Student: The target is an OmpR/PhoB-type domain-containing protein from Novosphingobium.

Target sequence: MSARCPHCSGNIAEGAPVTRGKWWLGPSLTYYDGEQITLPRAHSRTLYAIAYANGEPVTHNDLPNSSASSLAGHIRALRRTFGDRLPIRGFGNRGFVWDARA

Starting nanobody: EVQLVESGGGLVQPGGSLTLSCAASGFTISNYSSAWYRQAPGKKRELVAGIYNDGEIYYMDSVKGRFTISRDNAKNSVYLQMNSLRAEDTAVYYCATLYVEGGEEALVWGQGTLVTVSS

Modelled complex:
């Protein structure tokens, strides 16, 4: 298993799960507080990438086949799903960061 | 076959202590994030404490300062030291590990160990 920088072009760490507080995440796996939550694959990848970056900003340039508008759309959908539990905030013009306080 | 086996549960008075153990077989537990969850009758299962593969340690608020999670890599085991036990700590305690095999993630659960805190 190899940890990879989420800013490394063309690579998404595969099979490298991430745990942040109550969040247990893989590229296609989402657990919150022991409950599995089914997400569209693109939303699961976005959530995982931001958690993996652990406070470093993630923009659409860090995700395969992504645009600023699609990333923003993923974040809105994640906010609908998780509400105030979602520990992601905006950073800069078009970035997002994992904020453990959330 | 990967497996987690909990032990150490029992009956204890309020204010008492117990140590729970979670022995892993079929994989190296230190490569993965592990946690203790608990479920009381009629209640939702909740995350109690976690010891994660990046070094992060997590505790739910109501157990901070009373419970300590640890890992012994030589024994391939995770532990939960529970001190100053209260009646509300009564639950079945489960060890869980976020395991990966063949590029697929799965939560591996033990069968649980009962902790009863009763005067």
């Amino acid at each position: 298993m190899s940890a990879r920088c989420p800013h490394c072009s063309g690579n998404i760490a595969e099979g490298a799960p991430v745990t942040r507080g109550k969040w247990w995440l893989g590229p296609s796996l989402t657990y919150y507080d022991g409950e599995q939550i089914t997400l569209p694959r693109a939303h699961s990848r976005t959530l995982y990438a931001i958690a993996y970056a652990n406070g470093e900003p993630v923009t659409h340039n860090d995700l395969p086949n992504s645009s600023a508008s699609s990333l923003a759309g993923h974040i809105r959908a994640l906010r609908r799903t998780f509400g105030d539990r979602l520990p992601i905030r905006g950073f800069g013009n078009r970035g997002f960061v994992w904020d453990a306080r959330a | 076959e990967v497996q987690l086996v909990e032990s150490g549960g029992g009956l204890v008075q309020p204010g008492g202590s117990l140590t729970l153990s979670c022995a892993a077989s079929g994989f190296t537990i230190s490569n993965y994030s592990s946690a203790w969850y608990r479920q009381a009758p009629g209640k939702k299962r909740e995350l109690v404490a976690g010891i994660y593969n990046d070094g992060e340690i997590y505790y739910m608020d109501s157990v901070k300062g009373r419970f300590t999670i640890s890992r012994d890599n030589a024994k391939n085991s995770v532990y939960l030291q529970m001190n100053s036990l209260r009646a509300e700590d009564t639950a079945v305690y489960y060890c869980a590990t976020l395991y990966v095999e063949g590029g697929e993630e799965a939560l591996v659960w033990g069968q649980g160990t009962l902790v009863t805190v009763s005067s």

All structures and outcomes here are predictions, with no binding measurements behind them.

The first mutant puts threonine in place of Val100, serine in place of Glu101 and proline in place of Glu105, in the binder's CDR3. Val100 touches target Pro17, Glu105 meets target Gly26 and Leu29, and Glu101 has no stable partner. What happens?

Tutor: Predicted affinity is higher, so this becomes the reference, the design we build on and compare against. Thr100 keeps target Pro17, Pro105 rests against target Pro17 and Pro27, and binder Glu104 gains a hydrogen bond to the target's Ser28 backbone. Proline may suit this nonpolar patch, though no edit is isolated.

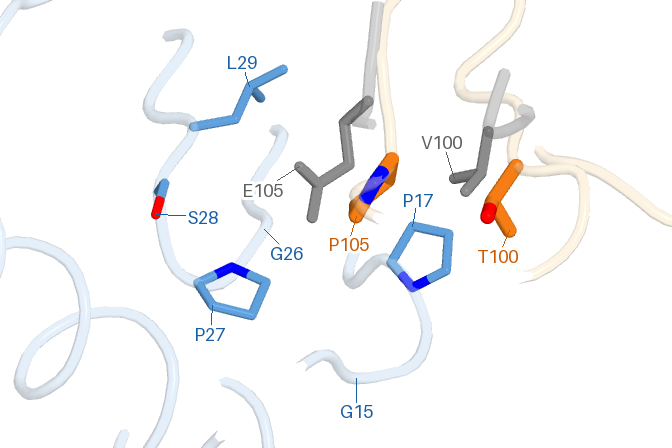
Proline in place of Glu105 and threonine in place of Val100, with old side chains gray, new ones orange, and target residues, including Pro17 and Pro27, blue. In every panel, a dashed line is a polar contact in that particular model; the discussion ignores those that don't recur across predictions.

Student: Next come asparagine in place of Asp54 in CDR2 and proline in place of Leu107 in CDR3. Asp54 grazes target Arg20; Leu107 lies against target Trp24, Leu29 and Tyr31.

Tutor: This comes out ahead in the prediction and becomes the reference. Pro107 keeps those three partners, Asn54 brushes target Thr19 and Arg20, and binder Ala96 and Leu98 gain target Trp24 and Thr19, respectively. Proline perhaps settles the loop, but either edit could contribute.

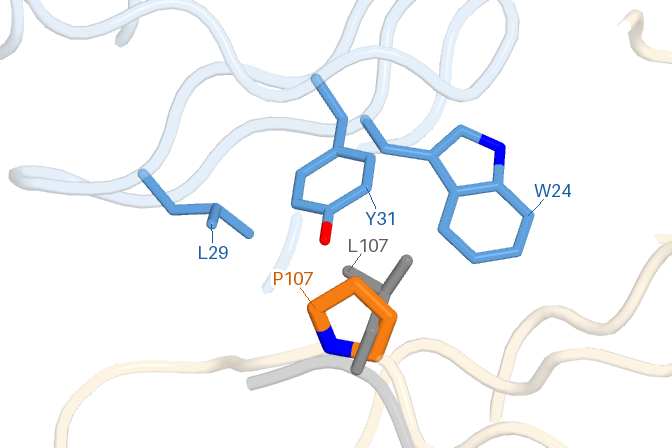
Proline in place of Leu107, beside target Trp24, Leu29 and Tyr31.

Student: What about isoleucine in place of both Leu98 and Ala106 in CDR3? Leu98 contacts target Pro17, Thr19 and Trp24, while Ala106 just reaches target Leu29.

Tutor: Predicted affinity is far lower. Ile98 loses Thr19, Ile106 finds no lasting partner, and binder Thr100 leaves target Pro17. Branching nearer the backbone may fit position 98 poorly.

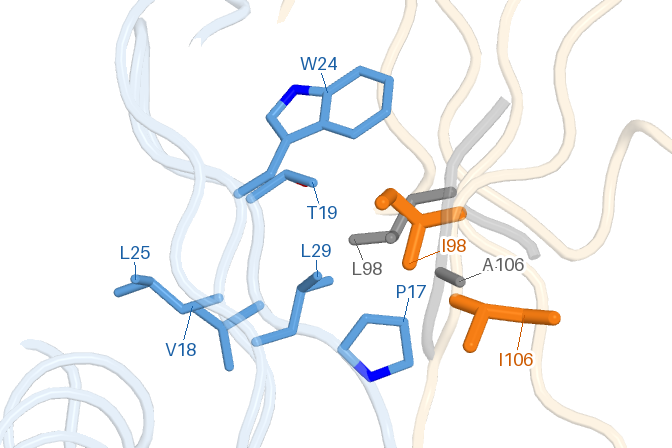
Isoleucine in place of Leu98 and Ala106, near target Pro17, Thr19, Trp24 and Leu29.

Student: And serine in place of Tyr52, with phenylalanine in place of Leu98? Tyr52, in CDR2, shares target Thr19 and Trp24 with Leu98, and hydrogen-bonds to Trp24 and the target's Gly21 backbone.

Tutor: The mutant falls far behind in the prediction. Ser52 loses those contacts, Phe98 trades target Thr19 for Leu29, and the binder shifts. Serine is probably too short to do tyrosine's job.

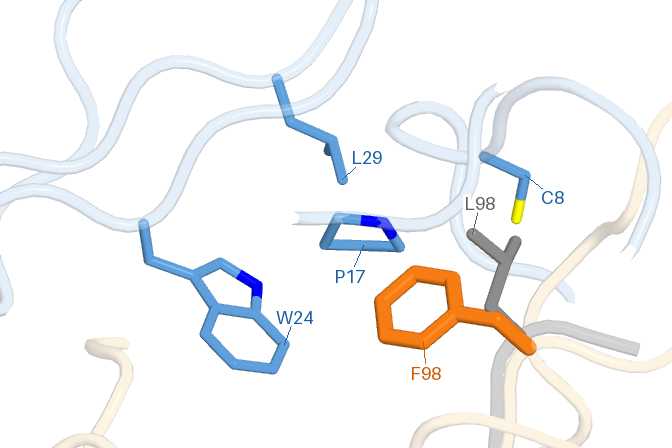
Phenylalanine in place of Leu98, near target Pro17, Trp24 and Leu29, with the old binder overlaid on the new pose.

Student: Suppose we put glycine in place of Ala35 in CDR1 and tryptophan in place of Tyr58 in CDR2. Ala35 touches target Trp24, and Tyr58 covers target Gly21 and Lys22.

Tutor: That gives much lower predicted affinity. Trp58 keeps its partners, but Gly35 and binder Tyr52 lose Trp24, and binder Glu56 loses its hydrogen bond to Gly21. The larger ring may disturb its CDR2 neighbours, though this pair cannot separate the edits.

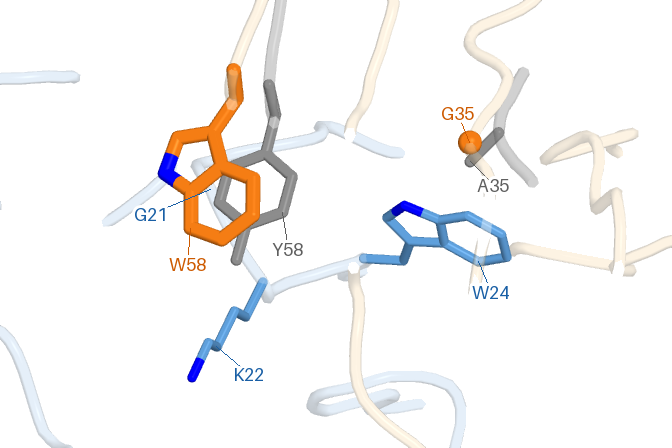
Tryptophan in place of Tyr58 and glycine in place of Ala35, with target Gly21, Lys22 and Trp24.

Student: Now take tryptophan in place of Tyr52, and leucine in place of both Glu104 and Pro107. On the target, Tyr52 bonds to Gly21 and Trp24, Glu104 bonds to the Ser28 and Leu29 backbone, and Pro107 meets Trp24, Leu29 and Tyr31.

Tutor: It comes out far behind, with no reliable binding arrangement predicted. Leucine's side chain cannot make glutamate's hydrogen bonds, which is one possible cost.

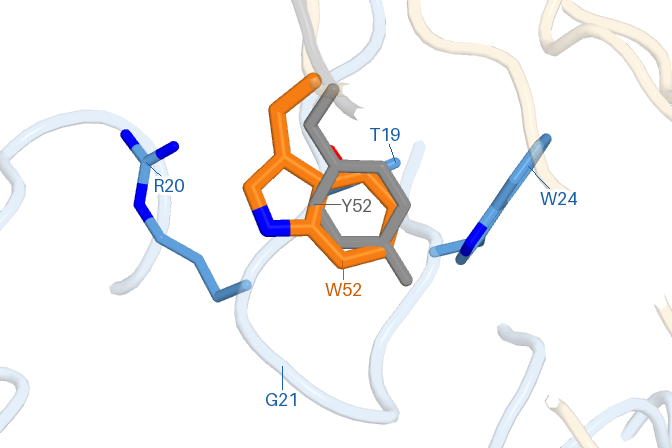
Tryptophan in place of Tyr52, beside target Thr19, Gly21 and Trp24.

Student: How does tryptophan in place of Tyr58 fare with lysine in place of Ala106? The tyrosine sits on target Gly21 and Lys22; the alanine skims target Leu29.

Tutor: Predicted affinity is far lower. Trp58 retains its contacts and Lys106 makes no steady one. Again binder Tyr52 loses target Trp24 and Glu56 loses its bond to target Gly21, which casts suspicion on the shared tryptophan.

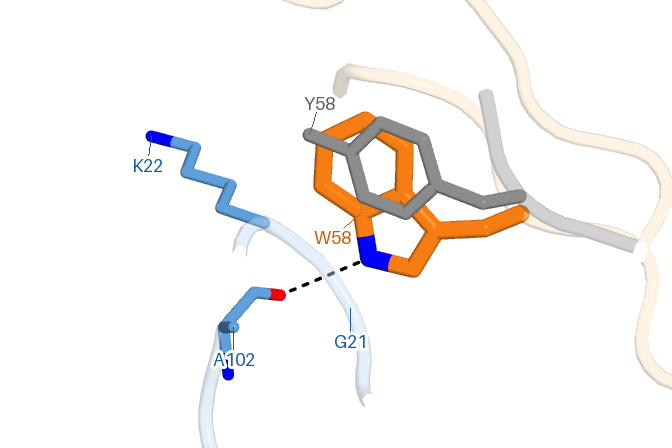
Tryptophan in place of Tyr58, next to target Gly21 and Lys22.

Student: Consider tyrosine in place of both Asn54 and Leu98, plus isoleucine in place of Thr97 in CDR3. On the target, Asn54 brushes Thr19 and Arg20, Thr97 grazes Trp24, and Leu98 contacts Pro17, Thr19 and Trp24.

Tutor: The prediction puts it far behind and cannot place the binder with confidence. Tyrosine might crowd position 98, but there are no contacts to confirm that.

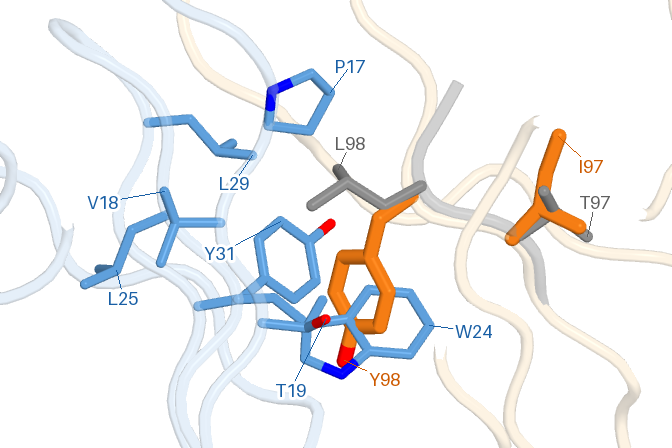
Tyrosine in place of Leu98 and isoleucine in place of Thr97, overlaid on the reference pose near target Pro17, Thr19 and Trp24.

Student: What of isoleucine in place of both Leu98, which nestles against target Pro17, Thr19 and Trp24, and Glu104, which bonds to target Ser28 and Leu29?

Tutor: Much lower predicted affinity, and an uncertain placement. Both mutants carrying Ile98 fare badly, suggesting that shape matters there, although removing Glu104's hydrogen bonds could also explain this one.

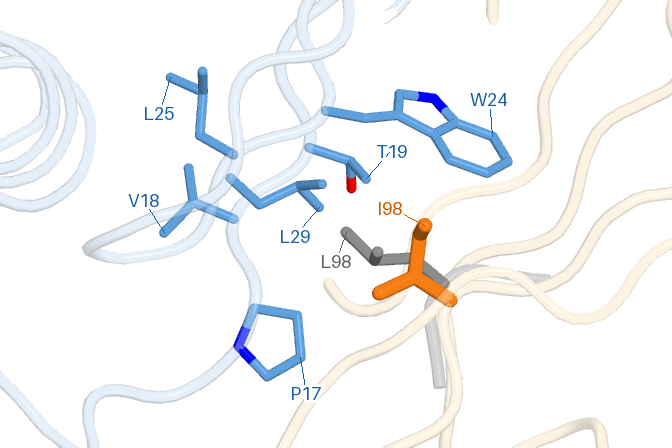
Isoleucine in place of Leu98, superimposed on the reference pose beside target Pro17, Thr19 and Trp24.

Student: Then we have arginine in place of Ser33 in CDR1, threonine in place of Tyr52 and glycine in place of Ala96 in CDR3. Ser33 hydrogen-bonds to target Thr19, and the other two touch target Trp24.

Tutor: This lands far behind in the prediction, without a dependable interface. Arginine may be too long for serine's spot, while the smaller replacements probably leave Trp24 less covered.

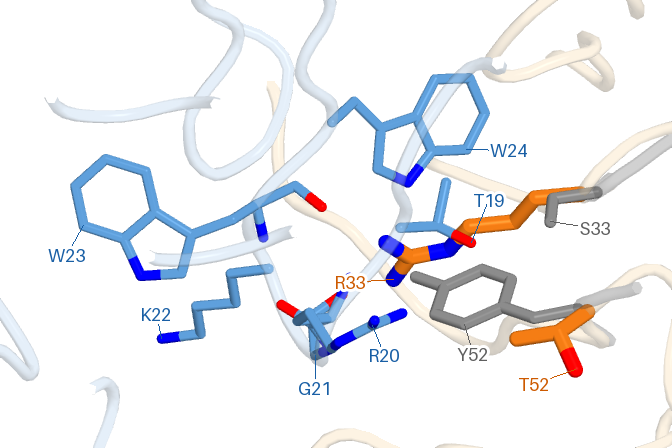
Threonine in place of Tyr52 and arginine in place of Ser33, overlaid on the reference pose near target Thr19, Gly21 and Trp24.

Student: And tryptophan in place of both Tyr52 and Thr97, with isoleucine in place of Pro105? On the target, Tyr52 holds Thr19, Gly21 and Trp24, Thr97 skims Trp24, and Pro105 lies against Pro17 and Gly26 in the reference.

Tutor: Predicted affinity is far lower, and no trustworthy complex emerges. Tryptophan is bulkier than tyrosine and lacks its hydroxyl, so aromatic character alone may not suffice at 52.

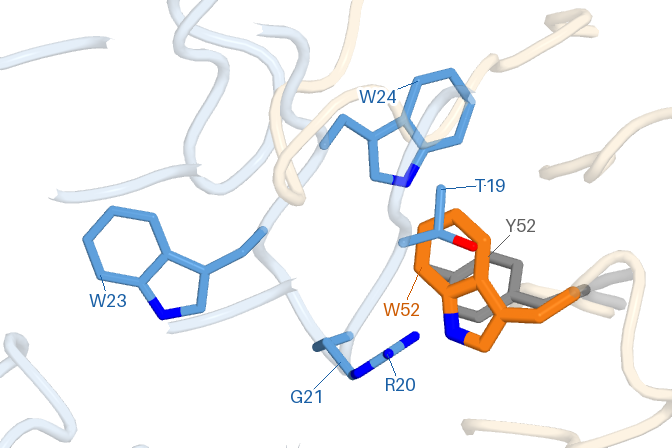
Tryptophan in place of Tyr52, laid over the reference pose by target Thr19, Gly21 and Trp24.

Student: Another mutant has methionine in place of Tyr52, and glycine in place of both Glu56 and Ala96. Tyr52 and its CDR2 neighbour Glu56 bond to the target's Gly21 backbone; Ala96 meets target Trp24.

Tutor: It comes out far behind in the prediction, with the binder's position unresolved. Neither new CDR2 residue can reproduce those side-chain bonds, which plausibly loosens the hold on Gly21.

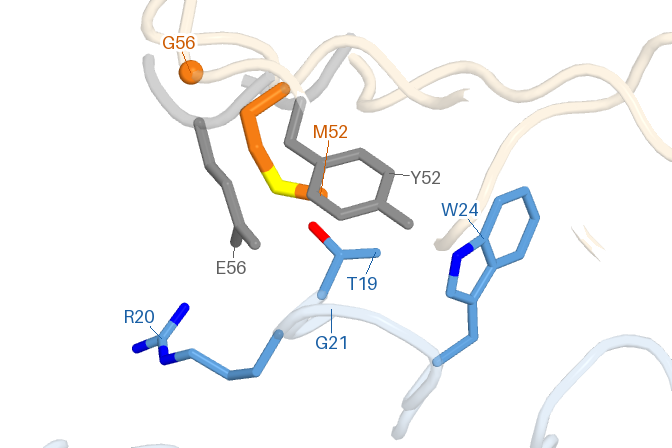
Methionine in place of Tyr52 and glycine in place of Glu56, overlaid on the reference pose near target Gly21 and Trp24.

Student: What follows from tryptophan in place of Glu56, leucine in place of Ala106 and glutamate in place of Pro107? Their target partners are Gly21 for Glu56, faintly Leu29 for Ala106, and Trp24, Leu29 and Tyr31 for Pro107.

Tutor: Far lower predicted affinity, with no credible docking. A charge facing that hydrophobic patch could be costly, as could losing the Gly21 bond.

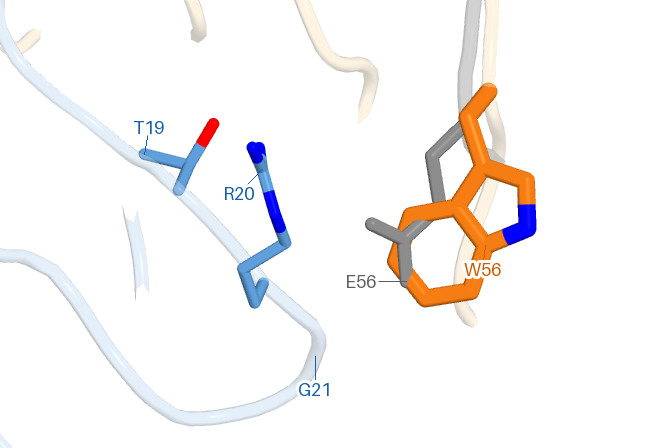
Tryptophan in place of Glu56, superimposed on the reference pose beside target Thr19, Arg20 and Gly21.

Student: How about aspartate in place of Leu98 and asparagine in place of Glu104? The leucine rests on target Pro17, Thr19 and Trp24; the glutamate bonds to target Ser28 and Leu29.

Tutor: The prediction leaves it far behind and settles on no clear arrangement. Burying aspartate against proline and tryptophan rings is likely unfavorable.

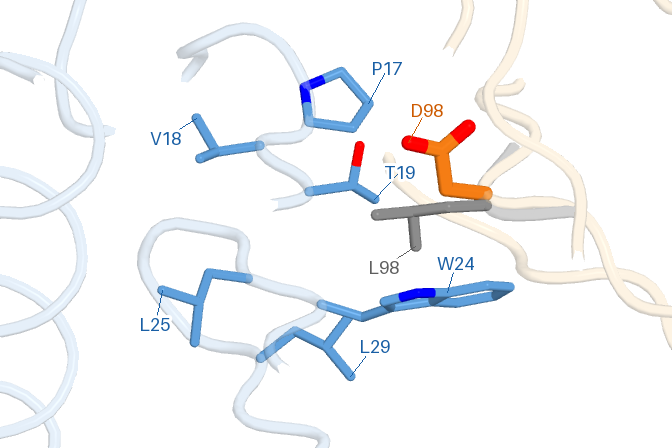
Aspartate in place of Leu98, laid over the reference pose near target Pro17, Thr19 and Trp24.

Student: Take leucine in place of both Ile29 and Pro107. Binder Ile29, in CDR1, has no regular target partner, while Pro107 touches target Trp24, Leu29 and Tyr31.

Tutor: Predicted affinity is lower. Leu107 keeps Trp24 and Tyr31 but loses target Leu29, as does binder Glu104, and binder Ala96 loses Trp24. This fits the idea that proline helps shape CDR3, though the CDR1 edit may matter too.

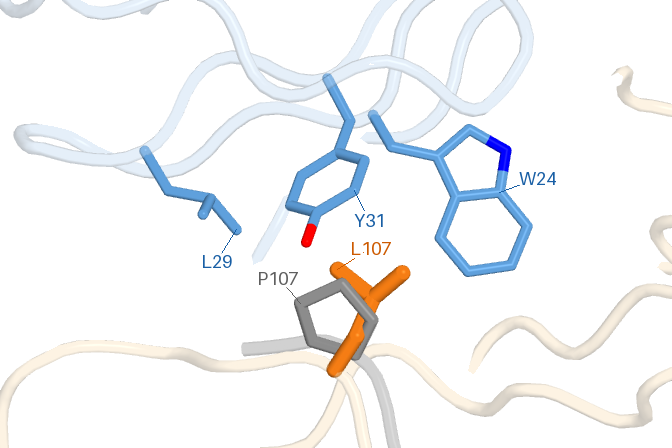
Leucine in place of Pro107, with target Trp24, Leu29 and Tyr31.

Student: And arginine in place of Glu104, with isoleucine in place of Ala106? Glu104 bonds to the target's Ser28 and Leu29 backbone, and Ala106 brushes that leucine.

Tutor: This falls far behind in the prediction. Neither new residue holds a contact, binder Tyr52 loses target Trp24, and Leu98 loses target Thr19. That backbone probably needs a hydrogen-bond acceptor, which arginine's side chain is not.

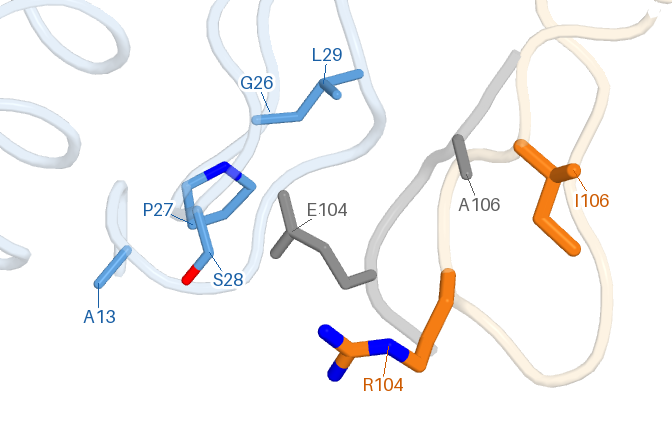
Arginine in place of Glu104 and isoleucine in place of Ala106, near target Pro27, Ser28 and Leu29.

Student: What about glycine in place of Ala35, which touches target Trp24, with lysine in place of Ala106, which grazes target Leu29?

Tutor: Predicted affinity is higher, making this the reference. Gly35 and Lys106 only skim those same partners, while binder Leu47 loses target Lys22 and Pro107 loses target Trp24, so the contacts do not explain the gain. Each edit fares badly alongside Trp58, which further implicates that tryptophan.

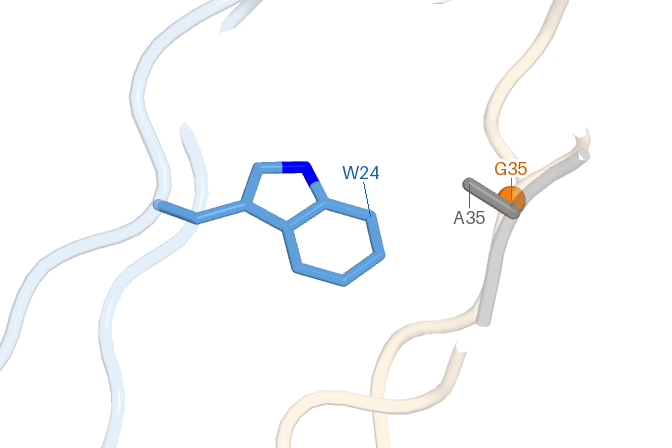
Glycine in place of Ala35, beside target Trp24.

Student: Which design is best overall?

Tutor: This last reference, far ahead of the start in the prediction. It carries Gly35, Asn54, Thr100, Ser101, Pro105, Lys106 and Pro107, and its interface is confidently modelled.

Final sequence: EVQLVESGGGLVQPGGSLTLSCAASGFTISNYSSGWYRQAPGKKRELVAGIYNNGEIYYMDSVKGRFTISRDNAKNSVYLQMNSLRAEDTAVYYCATLYTSGGEPKPVWGQGTLVTVSS

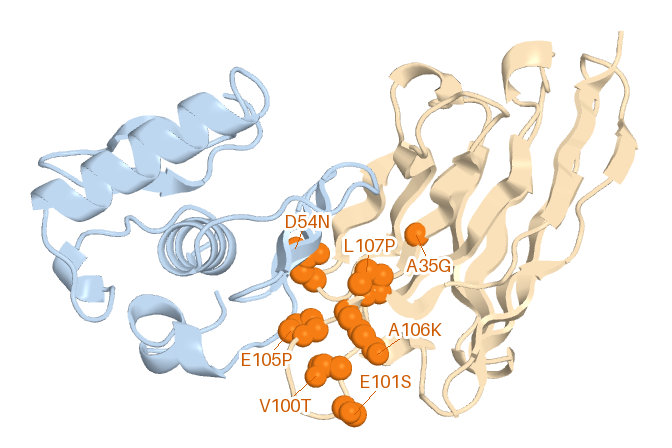
The whole final complex, with the target pale blue, the binder pale orange and side chains that differ from the start as orange spheres.

Student: So what does this target want from a binder?

Tutor: The predictions favor surrounding target Trp24 with the binder's aromatic Tyr37 and Tyr52, small Ala96 and aliphatic Leu98. They favor hydrogen-bonding side chains around that core: Ser33 for target Thr19, Tyr52 and Glu56 for the target's Gly21 backbone, and Glu104 for its Ser28 and Leu29 backbone. Binder Tyr58 covers target Gly21 and Lys22, Pro105 meets target Pro17 and Gly26, and Pro107 meets target Leu29 and Tyr31.

They disfavor replacing binder Tyr52, Leu98 or Glu104, enlarging Tyr58 to tryptophan, or giving up Pro107. Since every mutant combines edits, each single-position preference remains an inference.